Target, a response regulator from Gammaproteobacteria: MPVHPTRQQLLLVDDEEDANEELAELLEGEGFCCFTAPSVKEALKQLTLHPDIALVITDLRMPEESGISLIKRLREHT

Starting binder, a 115-residue nanobody: EVQLVESGGGLVQAGESLRLSCAASGSIRGIIFMGWYRQPPGKQREGVAAITTDDETDYAESVKGRFAISKANAKNTVYLQMNSLRPEDTAVYYCKVLQIFGAYWGQGTQVTVSS

Modelled complex:
């Protein structure tokens, strides 16, 4: 199992599970470590369990946001 | 940018209570989650409690029933009421807030619980 010693931990919150998992796979391919939650309640549990979550992404269906633009913005915050 | 200032830590006896405060200032619009984390001596930082803007809460199992998180929106302040304190609650307690593209930590406040 490969180990990335420094990966930014992201939390993706979206009740559309397929879209959430698809974005998680994209971001993991770019070197992020993703946690997903289908609701705010589950997101809170993830935040309590994982202190190193640095960013939360919600509303994954933003029409002006491309995958490339999102990755660029995430890297500017890291 | 968000600045966080924790206060309310100190030395107490087991069974006593403390109330921690975390005042947020700066660019505070868009905060999604606020929470308390702690780092016991020689251990990794762990989550304690979290709250959303809609007052949904979550707690670590070790503190359920003893600790309560709350907030005062008018003061941009989050609180942690810690009751029935135990020596194992000894730690530096940190406030954390999350905005959509940023996380911010306070500097920490020491809580020491003696037997």
């Amino acid at each position: 199992m490969p180990v990335h010693p420094t990966r930014q931990q992201l939390l993706l919150v979206d009740d559309e599970e397929d879209a959430n998992e698809e974005l998680a796979e994209l971001l993991e391919g770019e070197g992020f470590c993703c946690f997903t939650a289908p609701s705010v309640k589950e997101a809170l549990k993830q935040l309590t369990l994982h202190p190193d979550i640095a960013l939360v992404i919600t509303d994954l269906r933003m029409p002006e946001e491309s995958g490339i633009s999102l990755i660029k913005r995430l890297r500017e915050h890291t | 940018e968000v600045q966080l200032v924790e206060s309310g830590g100190g030395l107490v006896q087991a069974g006593e209570s403390l109330r921690l405060s975390c005042a947020a200032s700066g660019s505070i619009r868009g905060i999604i989650f606020m929470g308390w984390y702690r780092q016991p001596p020689g251990k990794q930082r762990e989550g304690v409690a979290a709250i959303t803007t809609d007052d949904e809460t979550d707690y670590a199992e070790s503190v359920k029933g003893r600790f309560a998180i709350s907030k005062a929106n008018a003061k941009n302040t989050v609180y942690l009421q810690m009751n029935s304190l135990r020596p194992e609650d000894t730690a530096v307690y940190y406030c954390k807030v999350l905005q959509i593209f940023g996380a911010y930590w306070g500097q920490g406040t020491q809580v020491t619980v003696s037997s």

The site spans the target's helix from V40 to T48, the loop from P51 to A54, strand residues L55 and V56, and H77 on another helix. Numbering runs sequentially along each chain and follows no antibody scheme. Every structure and outcome here is computed, and none is measured.

Each mutant is made from the best binder so far, the incumbent, and compared with it.

## Mutant 1

Q: Binder D58 lies against target L44 and K45 and hydrogen-bonds to T48. Binder F101 contacts target L55, L70, R73, L74 and H77, while G102 grazes A54 and L55. Do D58Y, F101S and G102K make the binder stickier?

A: No, it is predicted to be less sticky, with no reliable pose. Losing the aspartate's hydrogen bond and the phenyl ring may both contribute.

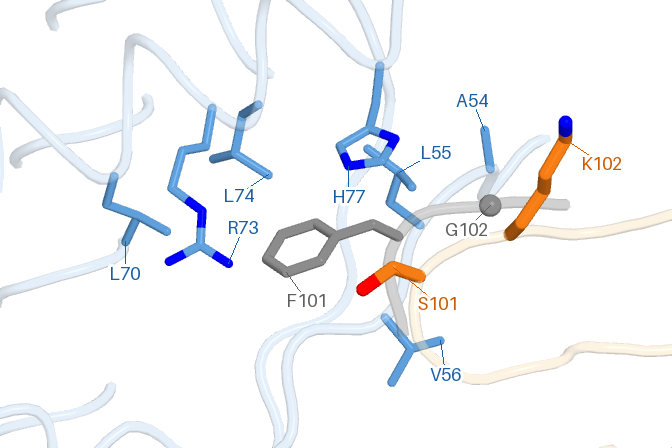
F101S and G102K near target A54, L55 and H77, with old side chains gray, new ones orange and target residues blue. Throughout, dashed lines are the polar contacts of just the one model drawn; the description keeps to bonds found in a majority of the models.

## Mutant 2

Q: Binder F33 rests on target L44, L47 and V56, and binder F101 on the patch around target L70. Would F33L with F101Y count as affinity-maturing?

A: No, predicted affinity erodes, and the binder's placement is uncertain. Leucine may cover less hydrophobic surface, or tyrosine's hydroxyl may sit poorly among leucines.

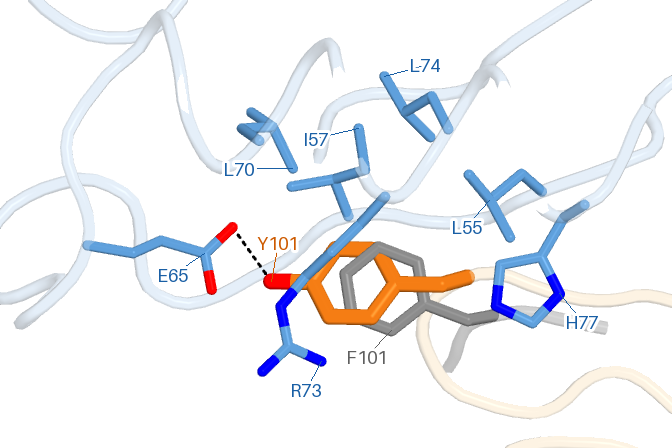
F101Y beside target L55, L70, R73, L74 and H77.

## Mutant 3

Q: Binder T52 meets target V40 and L44, while binder I100 brushes target L55, V56 and T58. True or false: T52W with I100M would outperform the incumbent.

A: False, it is expected to underperform. No dependable pose emerges, though tryptophan may be too bulky beside the helix.

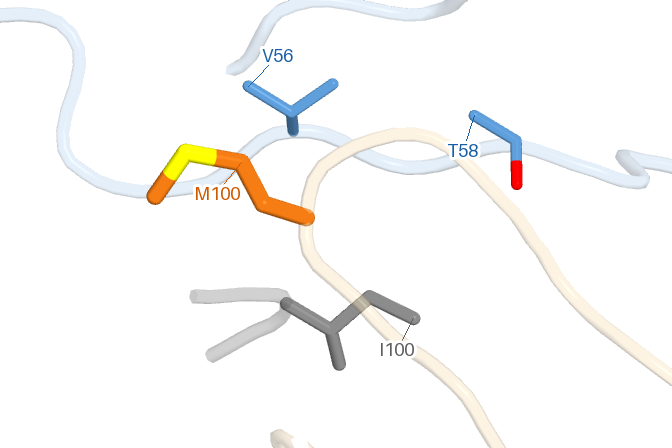
I100M near target V56 and T58.

## Mutant 4

Q: Binder F33 covers target L44, L47 and V56, and binder G102 skims target A54 and L55. Do F33P and G102Y make the binder stickier?

A: No, it is modelled as less sticky, with its contacts unresolved. Proline removes the aromatic ring and constrains the CDR1 backbone, while replacing glycine may restrict CDR3.

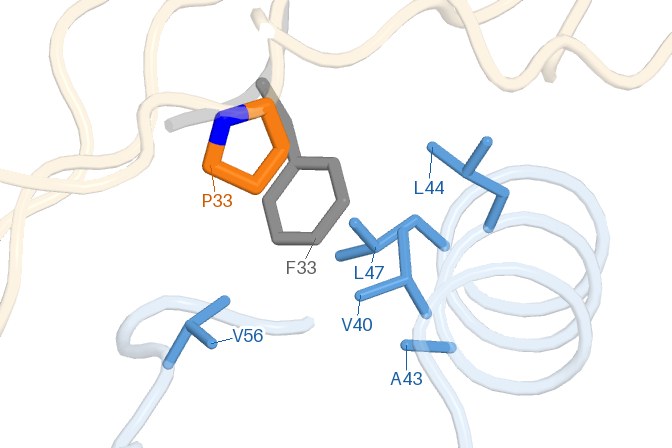
F33P facing target L44, L47 and V56.

## Mutant 5

Q: Binder K96 hydrogen-bonds to the target backbone at P51 and I53. Binder T52 contacts target V40 and L44, and G102 grazes A54 and L55. Would T52L, K96M and G102I mature affinity?

A: No, computed affinity falls, without a trustworthy pose. Methionine cannot donate lysine's hydrogen bonds, a plausible cause that this triple mutant cannot isolate.

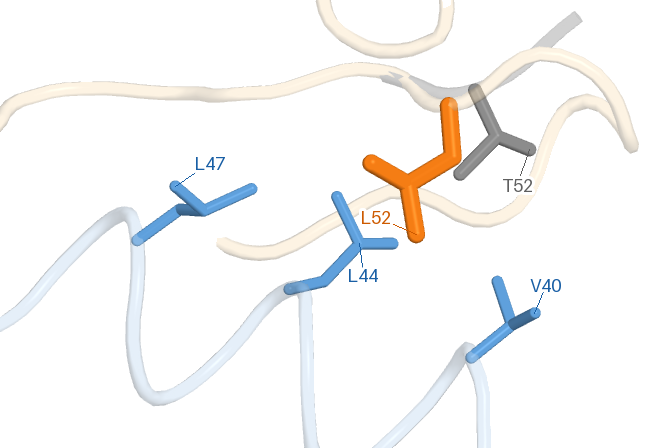
T52L near target V40, L44 and L47, overlaid on the incumbent's pose.

## Mutant 6

Q: Binder F33 sits against target L44, L47 and V56, and binder I100 lightly touches the target strand. True or false: F33L with I100R would outbind the incumbent.

A: False, weaker binding is predicted, and the pose is unclear. F33L now appears in two losses, which casts suspicion on it, though arginine also brings charge near a hydrophobic strand.

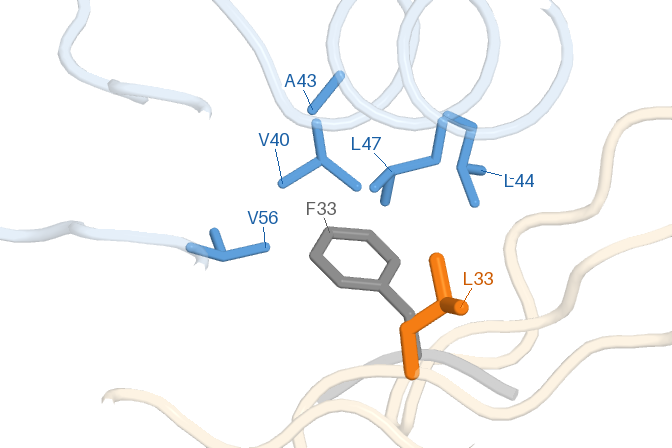
F33L opposite target L44, L47 and V56.

## Mutant 7

Q: Binder E56 grazes target K41 and L44. Binder K96 bonds to the target loop, and F101 lies between target L55 and H77. Do E56M, K96L and F101H make the binder stickier?

A: No, it is predicted to be less sticky and cannot be placed reliably. Losing lysine's hydrogen bonds is again a possible reason. The starting design remains the incumbent.

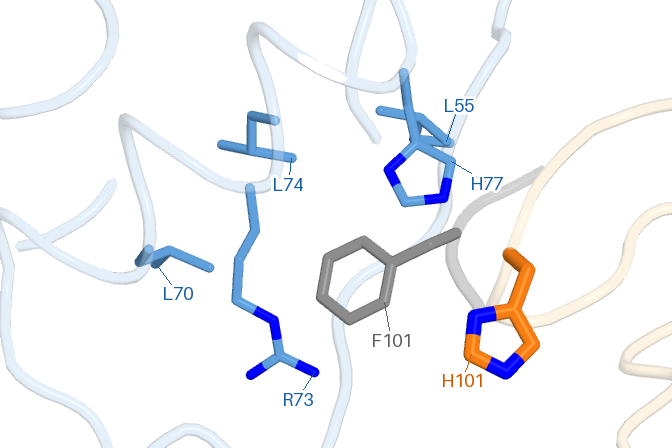
F101H near target L55, L70 and H77, overlaid on the incumbent's pose.

## Mutant 8

Q: Binder E56 hardly reaches target K41 and L44, whereas binder F101 contacts target L55, L70, R73, L74 and H77. Would E56L with F101T be affinity-maturing?

A: Yes, predicted affinity matures greatly, and both mutations carry forward. Binder L56 settles against target V40, K41 and L44, while T101 only brushes L55 and H77. Binder A103 gains a backbone-to-backbone hydrogen bond with target A54, and binder W105 meets target P51.

Leucine probably suits the helix's nonpolar face better than glutamate, and the smaller threonine may let CDR3 lie closer to the target loop. Neither mutation can take the credit alone.

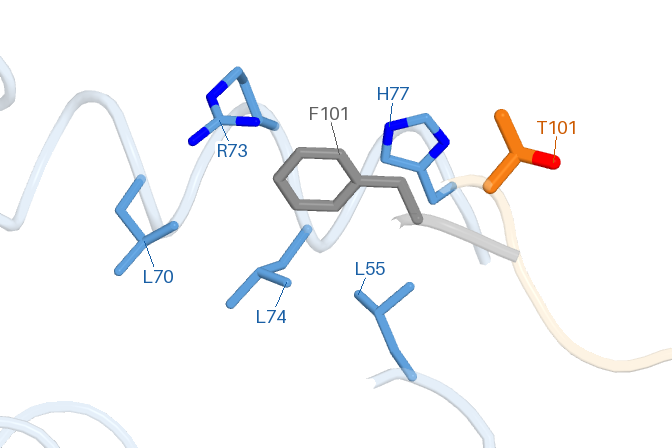
F101T beside target L55, L70, R73, L74 and H77.

## Mutant 9

Q: Binder K96 bonds to the backbone of target P51 and I53, and binder Q99 has no consistent contact. True or false: K96R with Q99D would outperform the incumbent.

A: False, it is expected to underperform badly. R96 keeps the loop bonds, but binder A103 loses its backbone bond to target A54. The larger arginine or the new negative charge may shift CDR3.

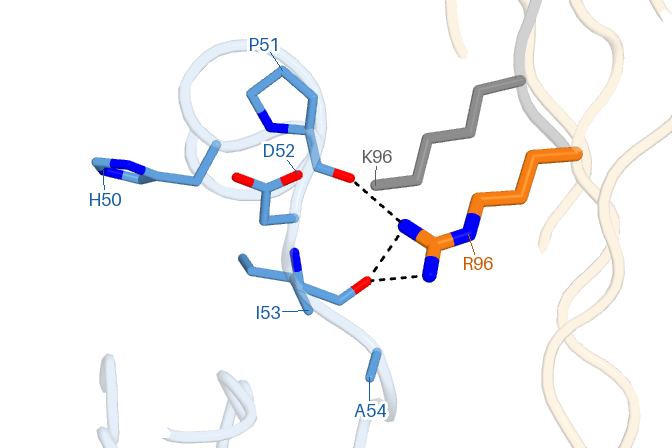
K96R at target P51, D52, I53 and A54.

## Mutant 10

Q: Binder F33 and L98 both lean on target L47, and binder G102 skims target A54 and L55. Do F33H, L98R and G102R make the binder stickier?

A: No, it is modelled as far less sticky, with no credible pose. Polar and charged side chains are probably costly to bury against this hydrophobic patch.

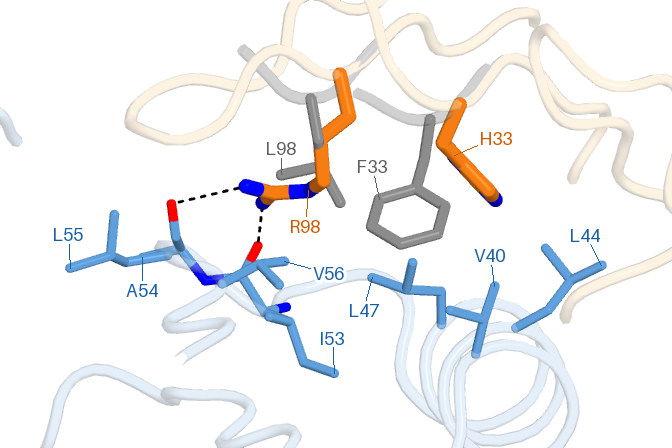
L98R and F33H near target L44, L47, L55 and V56.

## Mutant 11

Q: Binder I28 makes no lasting contact, T52 rests on target L44, and I100 grazes target L55. Would I28T, T52S and I100S mature affinity?

A: Yes, computed affinity improves, and all three join the incumbent. T28 still has no steady partner, S52 keeps target L44, and S100 brushes target L55 and V56. Elsewhere, binder F33, Y37 and L98 gain packing against target A43, L47 and V56, respectively.

Binder L56 gives up its packing against target K41 and L44, and binder G47 loses a backbone bond to target T48. Smaller side chains may let the binder reseat around the hydrophobic patch, but their separate effects are unknown.

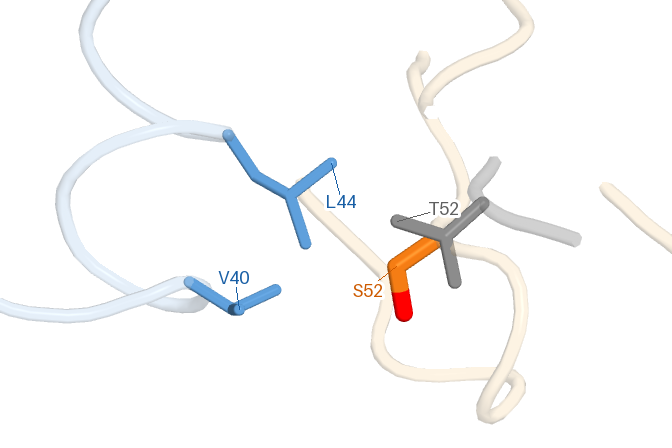
T52S beside target V40 and L44.

## Mutant 12

Q: Binder F33 covers target A43, L44, L47 and V56. Binder A50 grazes target L44 and T48, and binder L56 meets target V40. True or false: F33W, A50L and L56F together would outbind the incumbent.

A: False, much weaker binding is predicted. W33 trades target A43 for T58, L50 presses on target L47 and T48, and F56 keeps target V40. Binder G47 and W105 regain contacts, while Y37 stops packing against target L47. The added bulk may disturb a close fit.

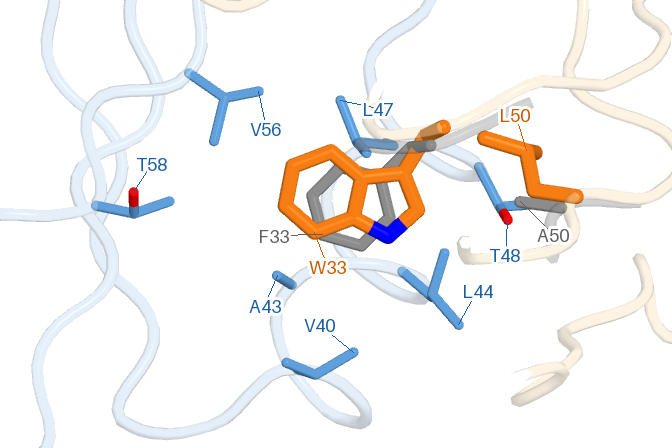
F33W and A50L near target A43, L44, L47, T48 and T58.

## Mutant 13

Q: Binder Y59 lightly touches target T48, as binder S100 does target L55 and V56. Do Y59L and S100V make the binder stickier?

A: No, it is predicted to be about equally sticky, so the incumbent stays. L59 grazes target T48 and V100 grazes target L55 and R73, suggesting that both positions are peripheral. Binder Y37 loses its packing against target L47 at no evident cost.

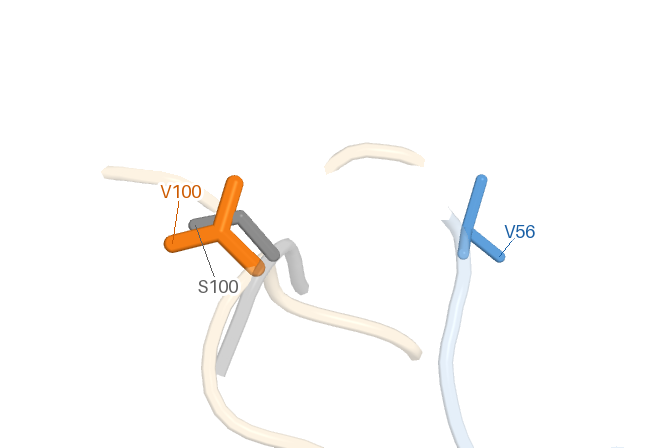
S100V near target V56.

## Mutant 14

Q: Binder F33 contacts target A43, L44, L47 and V56, and the backbone of binder T57 hydrogen-bonds to target K41. Would F33L with T57L be affinity-maturing?

A: No, modelled affinity erodes sharply. L57 keeps the bond, but L33 loses target A43 and V56, and binder Y37 no longer packs against target L47. Every F33L mutant so far has lost, suggesting that leucine cannot bridge helix and strand as the ring does.

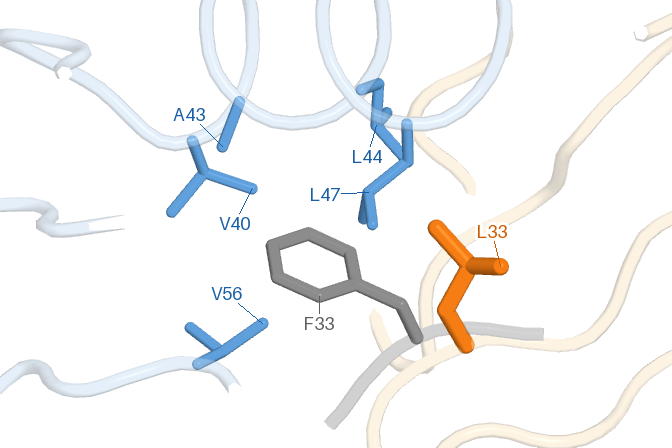
F33L facing target A43, L44, L47 and V56.

## Mutant 15

Q: Binder D58 contacts target L44 and K45 and bonds to T48, while binder A103 lies against target A54, bonded backbone to backbone. True or false: D58P with A103G would outperform the incumbent.

A: False, it is expected to fall far short, with no reliable pose. Proline removes a hydrogen-bonding side chain and may distort the backbone, while glycine may loosen CDR3.

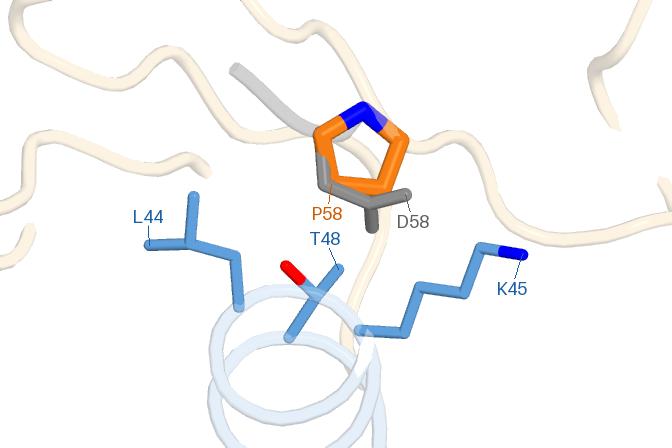
D58P beside target L44, K45 and T48.

## Mutant 16

Q: Binder T57 bonds to target K41, K96 to target P51 and I53, and T101 to target H77. Do T57F, K96I and T101H make the binder stickier?

A: No, it is computed to be far less sticky, and its placement is uncertain. As with methionine and leucine at binder position 96, losing the loop bonds is a likely contributor.

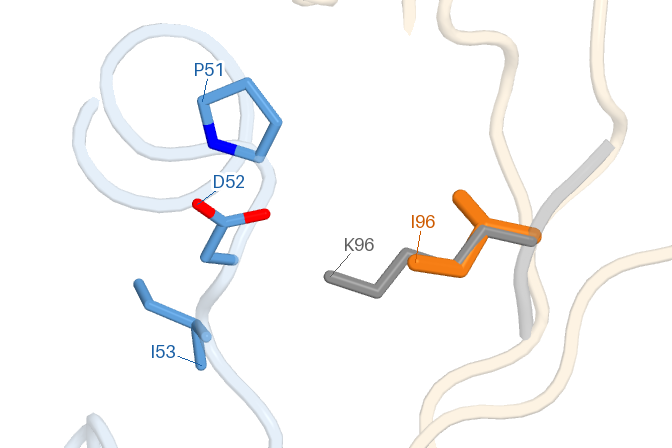
K96I near target P51, D52 and I53, overlaid on the incumbent's pose.

## Mutant 17

Q: Binder I51 skims target L44, and binder T101 rests on target H77, bonding to it through its backbone. Would I51V with T101S mature affinity?

A: No, predicted affinity stays about flat, and neither mutation is kept. V51 still skims target L44, and S101 retains the bond without the packing, so threonine's methyl group seems to add little.

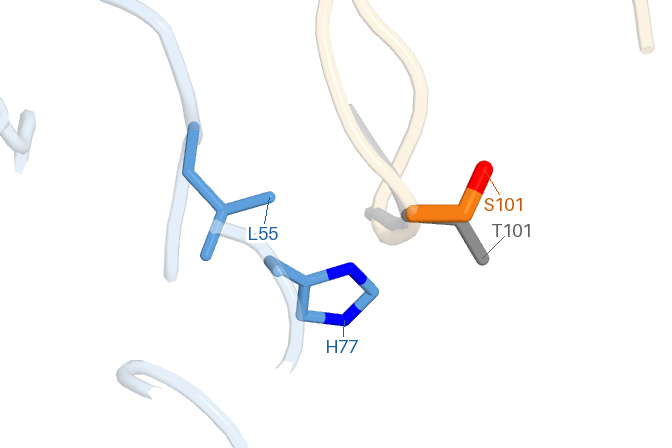
T101S beside target L55 and H77.

## Mutant 18

Q: Binder F33 covers target A43, L44, L47 and V56, and binder K96 bonds to target P51 and I53. True or false: F33Y with K96R would outbind the incumbent.

A: False, it is predicted to bind more weakly. Both new residues keep the old contacts. Binder Y37 loses its packing against target L47, but that also happens in mutant 13, a tie, so the contacts do not explain this drop.

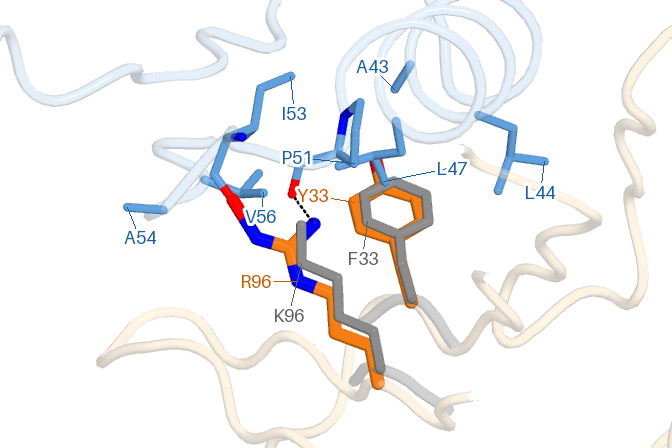
F33Y and K96R near target L44, L47, P51 and I53.

## What the predictions favor

The best design is mutant 11, carrying I28T, T52S, E56L, I100S and F101T. It is predicted to bind far better than the start, with moderate confidence in its interface.

Final sequence: EVQLVESGGGLVQAGESLRLSCAASGSTRGIIFMGWYRQPPGKQREGVAAISTDDLTDYAESVKGRFAISKANAKNTVYLQMNSLRPEDTAVYYCKVLQSTGAYWGQGTQVTVSS

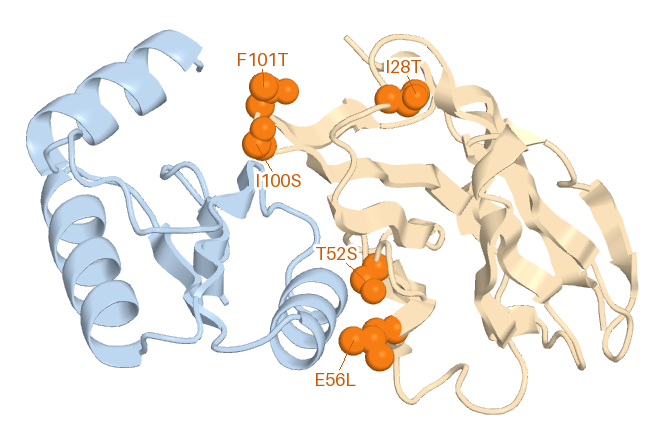
The final complex, with the target pale blue, the binder pale orange and mutated side chains as orange spheres.

The predictions favor a hydrophobic center, with binder F33 and L98 covering target A43, L44, L47, L55 and V56, and leucine at binder position 56 against target V40. Hydrogen bonds surround it. Binder K96 reaches the target loop backbone, Y37 the backbone of target L47, and D58 target T48. The backbones of binder T57, T101 and A103 bond to target K41, H77 and A54, respectively.

Small side chains appear to suit binder positions 52, 100 and 101, while 51 and 59 tolerate the replacements tried. Because mutations always come in groups here, single-position lessons remain inferences. With that caution, the predictions favor keeping binder F33 and K96, and avoiding charge at 98, extra bulk at 50, 52 and 102, and the loss of aspartate at 58.